Designing a nanobody against a Microvirga DUF465 protein

The target is a DUF465 domain-containing protein from Microvirga, and the sequence used here may be a single domain of it.

Target sequence: MSNAPNDLLEDFPDKVDRIRQLKESNNRFGRLYDEYNELNRTIHRVETRVEPKPEEVEEELKRRRLQIKDEIMAMLDNESA

The binder is a nanobody (VHH) of 121 residues, which starts as: QVQLVESGGGSVQAGGSLRLSCAASGYIELINRIAWFRQAPGKGDERVAVINIASGKTNYADSVKGRFTISQDNAKNTVYLQMNSLKPEDTALYYCASGRWGYDDDDYVNWGQGTQVTVSS

Here is the predicted structure of the unmutated complex.
Amino acid sequence: MSNAPNDLLEDFPDKVDRIRQLKESNNRFGRLYDEYNELNRTIHRVETRVEPKPEEVEEELKRRRLQIKDEIMAMLDNESA
Amino acid sequence: QVQLVESGGGSVQAGGSLRLSCAASGYIELINRIAWFRQAPGKGDERVAVINIASGKTNYADSVKGRFTISQDNAKNTVYLQMNSLKPEDTALYYCASGRWGYDDDDYVNWGQGTQVTVSS
Repeated sequence: MSNAPNDLLEDFPDKVDRIRQLKESNNRFGRLYDEYNELNRTIHRVETRVEPKPEEVEEELKRRRLQIKDEIMAMLDNESA
Repeated sequence: QVQLVESGGGSVQAGGSLRLSCAASGYIELINRIAWFRQAPGKGDERVAVINIASGKTNYADSVKGRFTISQDNAKNTVYLQMNSLKPEDTALYYCASGRWGYDDDDYVNWGQGTQVTVSS
């Protein structure tokens, strides 16, 4: 079983160079990038706790992660177009 | 489902110090930052300090830099505001607010009731 949280770069392996460039050049994107990875670490800690949290906490965290990922995808798509 | 309760307010002479506490309870995993705001009579709200709970990074309003320090004790789910070198213009209702994952930096969704700080000349 894996203890590794998902990394944003693993989700977009064909866009790694563009993500790195955008992170450096766009403050909002950099913030979203950092928040995505921080939230992944938080979800990992919640999922691996000895004392589990209520299911609705995990569900809400995962919903927020998807929201952030969607915003990142939208910015990557705009940059490509 | 996140509740914030402030404490530590009071009256102090100019040049004095106070330490405010913001205790968080409930589904605290849903929040990623806590900020201190203040509202002086006849003025709008001012965000004086913010801490990112995951990273520990802090940010301060120019009006309080060098005088106020925000910190956290994760074992107690509590954020502190140490206020030094207080001035009469620091007189305000101080309250904490929490931001959640996926919200904009200036969006806060849970607010405390506040604690009064009064600084006399």

The site is mostly helical. It mixes charged target residues, including R28, R31, E35, E38, E60, R64 and E71, with nonpolar ones such as L32, L39, V46, V57, L61 and I68, while a loop supplies K53 and P54. Numbering is sequential along each chain and follows no antibody scheme.

All structures and binding outcomes here are computed predictions, not measurements. Each candidate adds mutations to the template, the best nanobody so far, and is compared with it.

Does L30->S + Y103->L raise, lower or preserve binding to the target?

Result: It sharply lowers predicted binding, and the template stays. In the template, binder L30 in CDR1 rests against target E60 and L61, while binder Y103 in CDR3 lies along target R64 and hydrogen-bonds to it. The candidate cannot be placed reliably. Serine offers little nonpolar surface and leucine lacks a hydroxyl, so either mutation could be responsible.

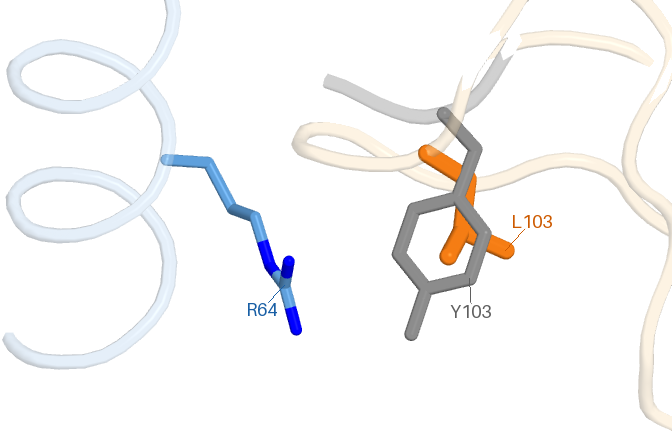
Y103->L laid onto the template's pose beside target R64, with the old side chain gray, the new one orange and the target blue. Here and below, any dashes link polar atoms that lie close in one sampled model; the text follows the consensus of the predictions, so the two can differ.

Is complex formation favored or disfavored by W101->Y + D106->E?

Result: Strongly disfavored in the prediction, so neither is kept. Binder W101 in CDR3 nestles among target E35, E38, L39, T42 and R64, whereas binder D106 has no lasting contact. No dependable arrangement emerges for the candidate, perhaps because tyrosine cannot cover the surface that tryptophan's double ring does.

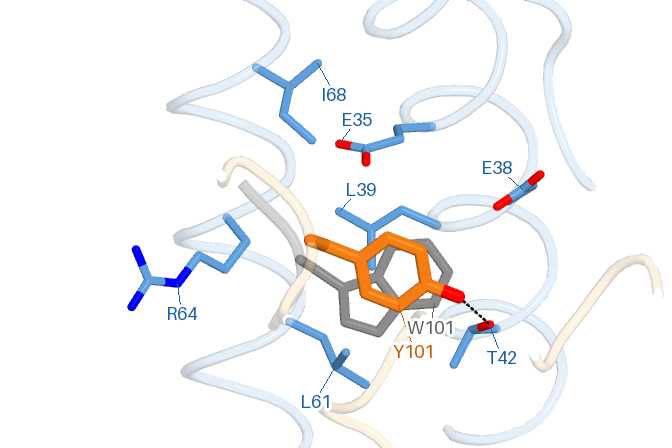
W101->Y among target residues including E35, E38, L39, T42 and R64.

Is the G99->A + D106->E candidate a stronger binder?

Result: No, it is predicted to bind about as well, and the template is retained. Neither binder position steadily touches the target before or after, although binder G102 loses a backbone hydrogen bond to target Q67. Since D106->E is tolerated here, W101->Y is the likelier cause of the previous loss.

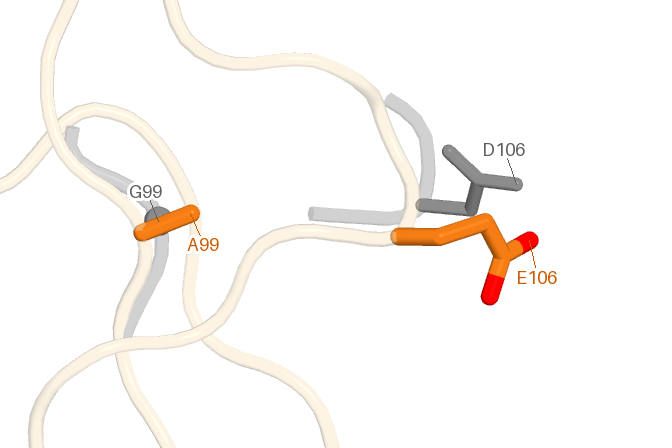
G99->A + D106->E, with no target residue near enough to show.

How would S55->N + G102->N change the interaction with the target?

Result: It would be expected to weaken it, so both are dropped. In CDR2, binder S55 only grazes target E38, while N55 presses against it and adds a hydrogen bond. Binder N102 keeps glycine's backbone bond to target E35 but not the one to Q67. Elsewhere, binder N32 gains a hydrogen bond to target E35, but binder Y27 and Y103 lose theirs to target E56 and R64. Binder R100 also approaches target R64, and repulsion between these positive charges may add to the cost.

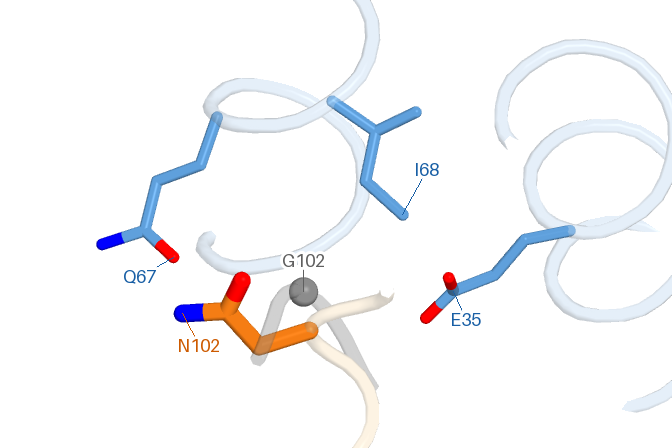
G102->N beside target E35, Q67 and I68.

Is binding raised, lowered or preserved by L30->S + W101->I?

Result: Modeled binding is greatly lowered, and the template stands. The mutations shrink both the leucine against target E60 and L61 and the tryptophan against target L39 and its neighbors. Lost packing is a plausible cause, but there is no trustworthy model of the new contacts.

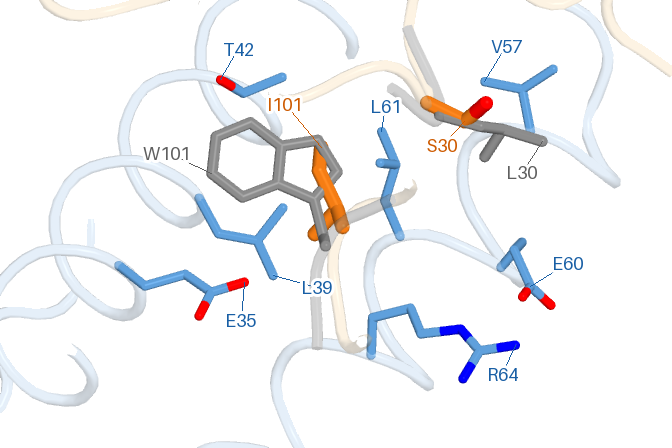
L30->S + W101->I overlaid on the template's pose, near target L39, T42, E60, L61 and R64.

Does R100->P + Y103->M favor or disfavor formation of the complex?

Result: It is predicted to favor it, and this candidate becomes the template. Binder R100 only brushes target E35, whereas P100 sits against target R64. Binder M103 gives up tyrosine's hydrogen bond to that arginine but still leans on it, and the backbone of binder W101 gains a hydrogen bond to it. Proline may help by removing a positive charge near target R64 and stiffening CDR3, though its effect cannot be separated from methionine's.

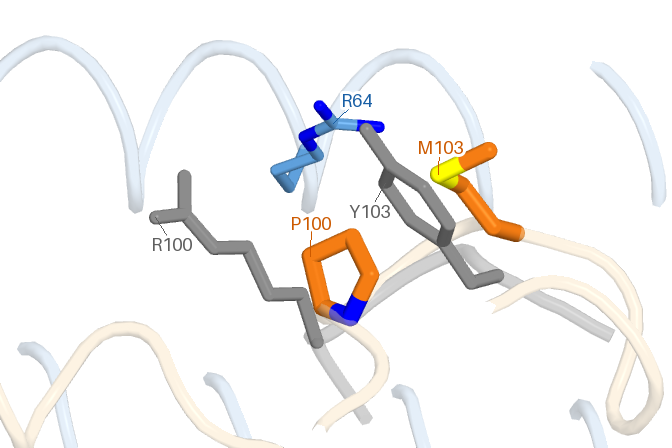
R100->P + Y103->M around target R64.

Does N32->S + V109->T make a stronger binder?

Result: No, the prediction is a weaker one, and the template is unchanged. Binder residue 32 only skims target E35 as either asparagine or serine, and binder residue 109 has no steady contact in either form. Binder M103 even gains a backbone hydrogen bond to target R28 and contact with E71, so the contacts do not explain the loss.

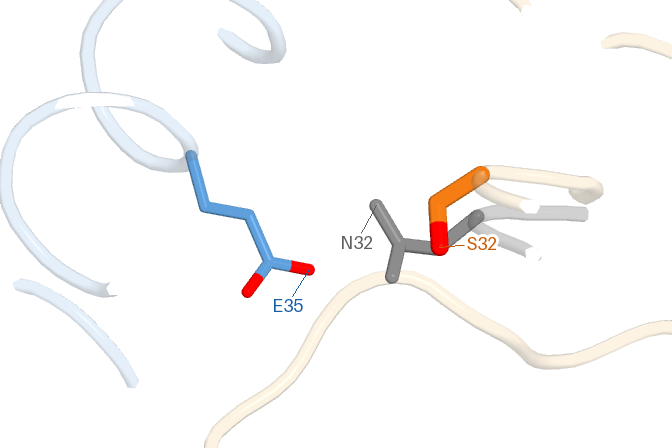
N32->S next to target E35.

What would L30->F + G102->A do to the interaction?

Result: It would weaken it greatly, by prediction, and neither is adopted. Binder F30 keeps leucine's contacts with target E60 and L61 and also reaches V57. Binder A102 retains the backbone bond to target E35 and now meets R64 and I68. More contact need not mean a better fit: the added bulk may strain the interface, or the loop may need glycine's backbone freedom.

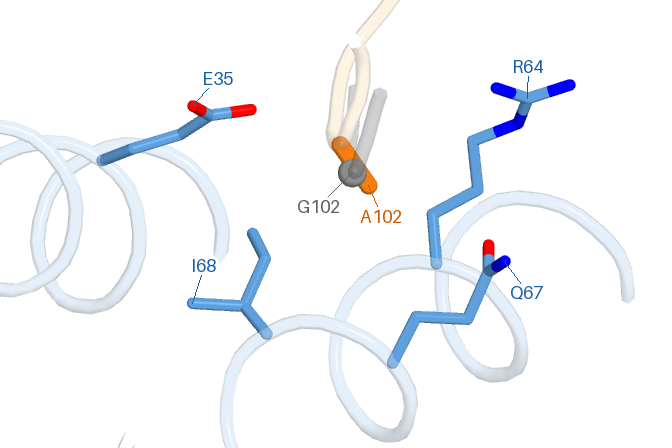
G102->A with target E35, R64, Q67 and I68.

Does A54->P + S55->Y raise binding, lower it or leave it intact?

Result: It lowers computed binding, so the template remains. Binder A54 rests on target E38, which P54 hardly reaches, while binder Y55 makes fuller contact with that glutamate than serine does. Binder M103 gains a backbone hydrogen bond to target R31, but binder W101 loses its own to target R64. Reshaping CDR2 may therefore disturb how CDR3 sits.

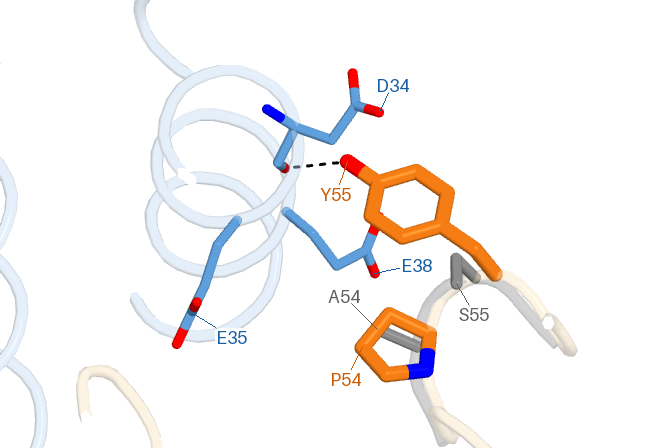
A54->P + S55->Y near target D34, E35 and E38.

Is the complex favored or disfavored by Y27->V + D104->G?

Result: Disfavored in the model, and both are set aside. Binder Y27 spans target P54, E56 and V57 and hydrogen-bonds to E56, whereas the short valine reaches only V57. Binder G104 also loses aspartate's faint contact with target R28. The missing ring is the more visible loss, though a more flexible CDR3 could contribute.

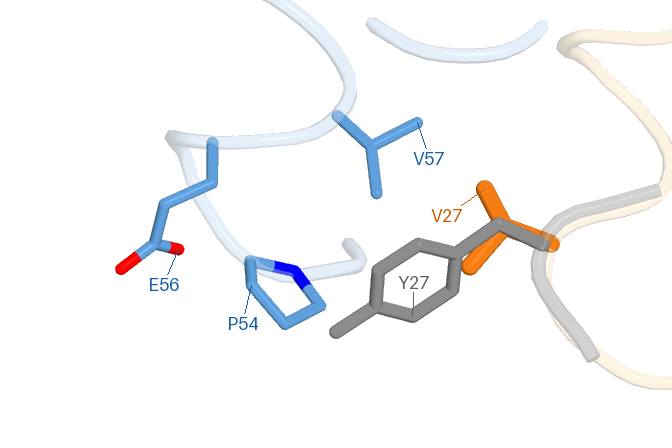
Y27->V facing target P54, E56 and V57.

Is the nanobody with N52->T + V109->T a stronger binder?

Result: Yes, it is predicted to be stronger, and it becomes the template. Binder N52 only grazes target E38, and neither new threonine steadily touches the target. The gains lie elsewhere: binder L30 reaches target V57, binder N32 hydrogen-bonds to target E35, and binder M103 settles against target R28. This suggests an indirect adjustment of the loops. V109->T also appears in a losing pair with N32->S, so it does not ensure a gain.

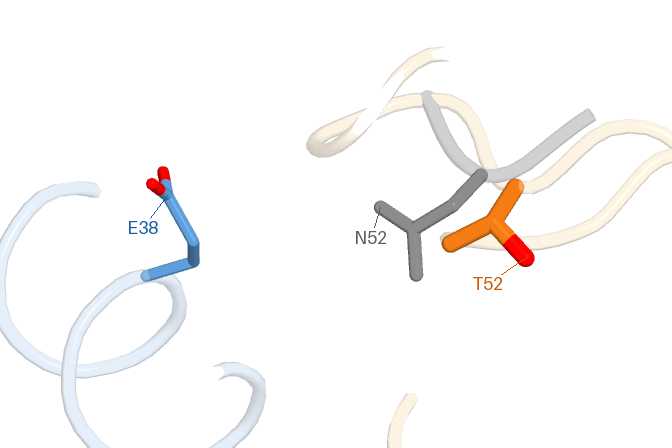
N52->T near target E38.

How would N32->V + G102->Q affect the interaction?

Result: It would be expected to weaken it severely, and the template holds. Binder N32 and the backbone of G102 both hydrogen-bond to target E35. The candidate has no convincing placement. Valine's side chain cannot form such a bond, and glutamine may not suit a backbone shaped around glycine, so both links could be at risk.

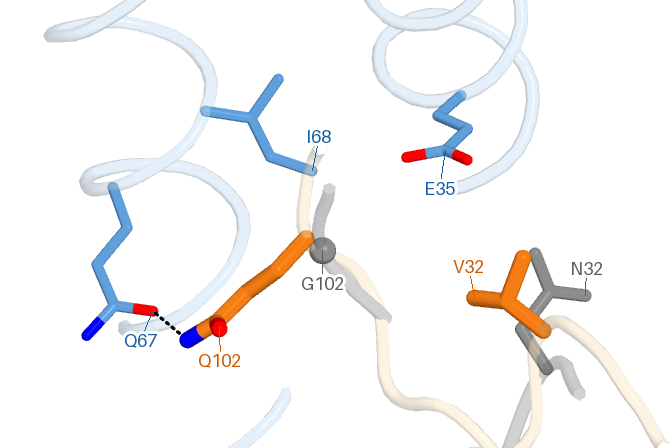
N32->V + G102->Q with target E35, Q67 and I68.

Will W101->L + D107->Y raise, lower or preserve binding?

Result: Predicted binding falls steeply, so neither is carried forward. Binder W101 fills the space between target L39 and R64, and binder D107 forms a salt bridge with that arginine. The new contacts are uncertain, but leucine is smaller than tryptophan and tyrosine is uncharged, so packing and charge pairing probably both suffer.

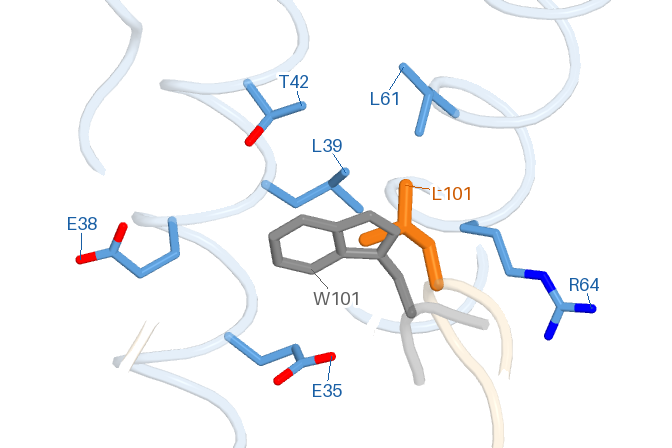
W101->L superimposed on the template's pose, among target E35, E38, L39, T42, L61 and R64.

Is association with the target favored or disfavored by E29->S + D105->W?

Result: Heavily disfavored, as computed, and the template stays. Binder E29 lies against target T42 and V46 and forms a salt bridge with K53, while serine only brushes K53, V57 and L61. Binder W105 touches target R31 but cannot reproduce aspartate's salt bridge. Binder M103 also loses contact with target R28, R31 and L32, although binder Y27 regains its hydrogen bond to target E56. The two acids seem well matched to the site's positive charges.

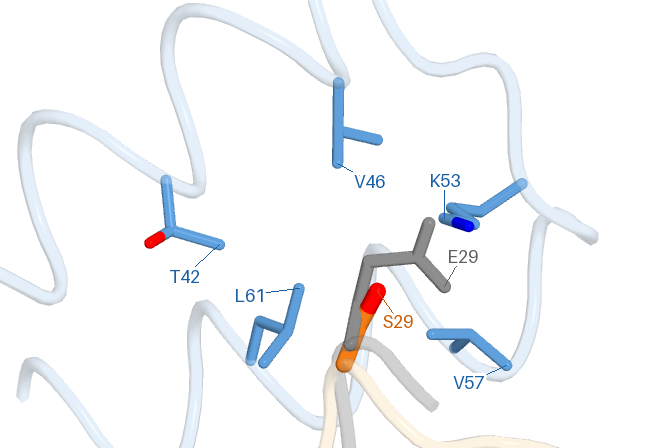
E29->S with target T42, V46, K53, V57 and L61.

Does G102->F + D107->I give a stronger binder?

Result: No, it is predicted to be far weaker and is discarded. Phenylalanine puts a large ring where the binder's backbone bonds to target E35, and isoleucine removes the charge that pairs with target R64. Either could be the cause, as no reliable complex is available to inspect.

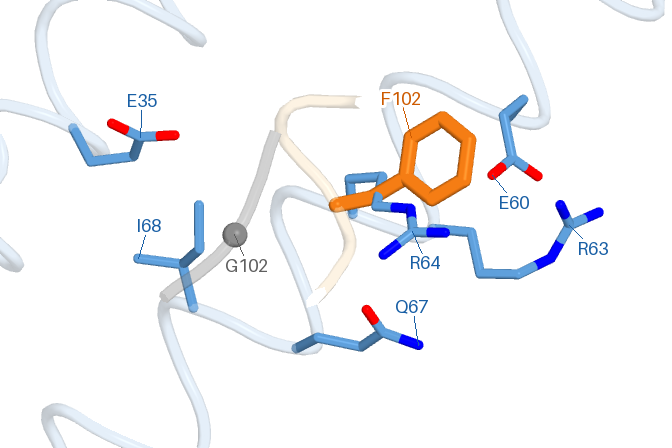
G102->F laid onto the template's pose, near target E35, R64, Q67 and I68.

How would W101->F + M103->Y alter the interaction?

Result: It would weaken it greatly in the model, so the template is kept. Binder F101 holds on to target E38 and L39 and the backbone bond to R64, but loses tryptophan's packing against E35, T42 and R64. Binder M103 touches target R28, R31, L32 and E71, whereas tyrosine lies only against R64. The broad indole and the flexible methionine appear to fit these surfaces better.

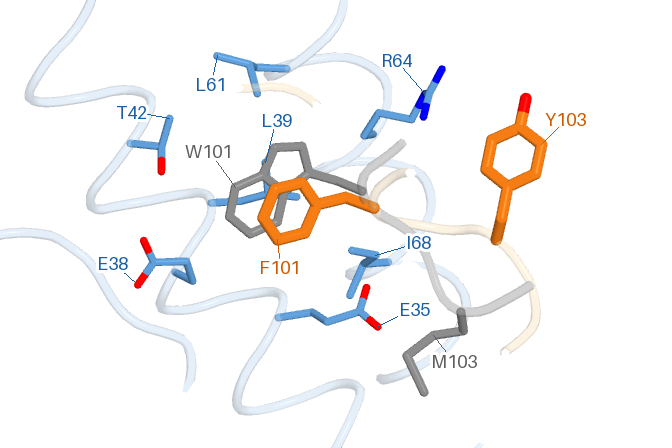
W101->F + M103->Y among target residues including E35, E38, L39, T42 and R64.

Does binding rise, fall or hold with E29->L + W101->F?

Result: It is predicted to fall sharply, and both are rejected. Leucine cannot replace the salt bridge from binder E29 to target K53, and phenylalanine offers less surface than tryptophan around target L39 and T42. These are likely costs, although the candidate cannot be positioned with confidence.

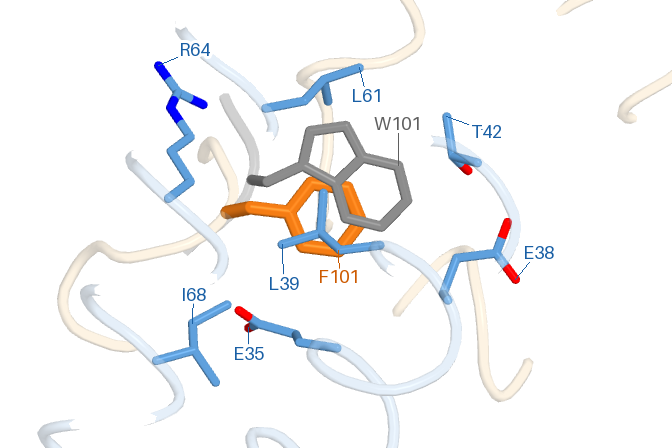
W101->F beside target E35, E38, L39, T42 and R64.

Would Y27->R + D107->Y favor or disfavor the complex?

Result: It would strongly disfavor it, by prediction, leaving the template in place. Binder R27 keeps tyrosine's contact with target V57 and trades P54 for a salt bridge with E56. Binder Y107 loses aspartate's bridge to target R64. The nanobody shifts, breaking the links from its L30, N32 and P100 to target V57, E35 and R64, respectively. The new charge pair apparently cannot offset these losses.

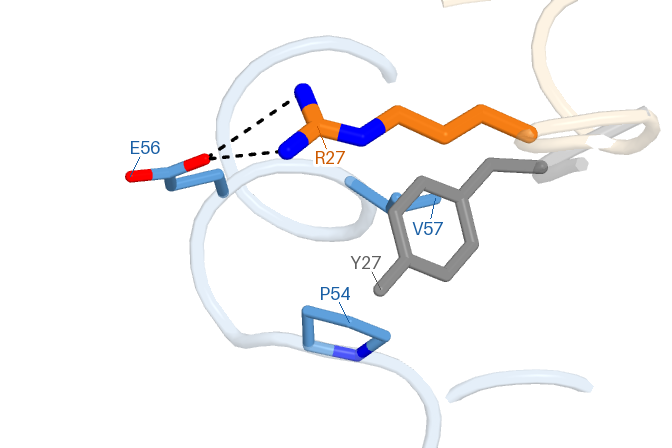
Y27->R facing target P54, E56 and V57.

Is the Y27->F + P100->F candidate a stronger binder?

Result: No, its computed binding is much weaker, and neither mutation is kept. Binder F27 touches target E56 and V57 instead of P54 and V57, while binder F100 meets target R64 as proline does. Binder E29 gains contact with target V57, and binder G102 a backbone bond to target Q67. However, binder L30, W101 and M103 lose target V57, T42 and R28, respectively, suggesting that the pair unsettles packing across the site.

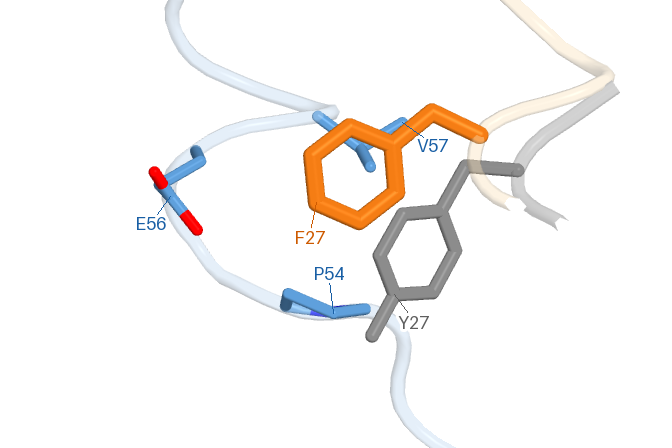
Y27->F beside target P54, E56 and V57.

The best design overall carries N52->T + R100->P + Y103->M + V109->T. It is predicted to bind far better than the starting nanobody, with moderate confidence in its modeled interface.

Final sequence: QVQLVESGGGSVQAGGSLRLSCAASGYIELINRIAWFRQAPGKGDERVAVITIASGKTNYADSVKGRFTISQDNAKNTVYLQMNSLKPEDTALYYCASGPWGMDDDDYTNWGQGTQVTVSS

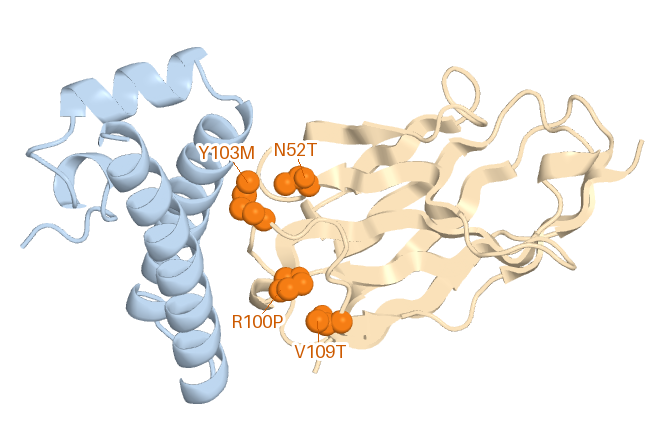
The whole final complex, with the target pale blue, the binder pale orange and the side chains that differ from the start as orange spheres.

The predictions favor an interface carried by CDR3 and supported by CDR1, though paired mutations make each single preference an inference. In CDR3, they favor tryptophan at 101 against target E35, E38, L39, T42 and R64, and glycine at 102 with its backbone bonded to target E35. Proline at binder 100 suits target R64, and flexible methionine at binder 103 covers target R28, R31, L32 and E71. In CDR1, they favor tyrosine at 27 over target P54 and V57, leucine at 30 against target V57, E60 and L61, and asparagine at 32 bonded to target E35. Acidic side chains at binder 29, 105 and 107 pair with target K53, R31 and R64, respectively.

The predictions also favor small residues at binder 54 and 55, and threonines at 52 and 109 taken together. They argue against shrinking binder W101, giving G102 a side chain, replacing Y27 or L30, or trading the salt-bridging acids for uncharged residues, even where the replacement makes new contacts.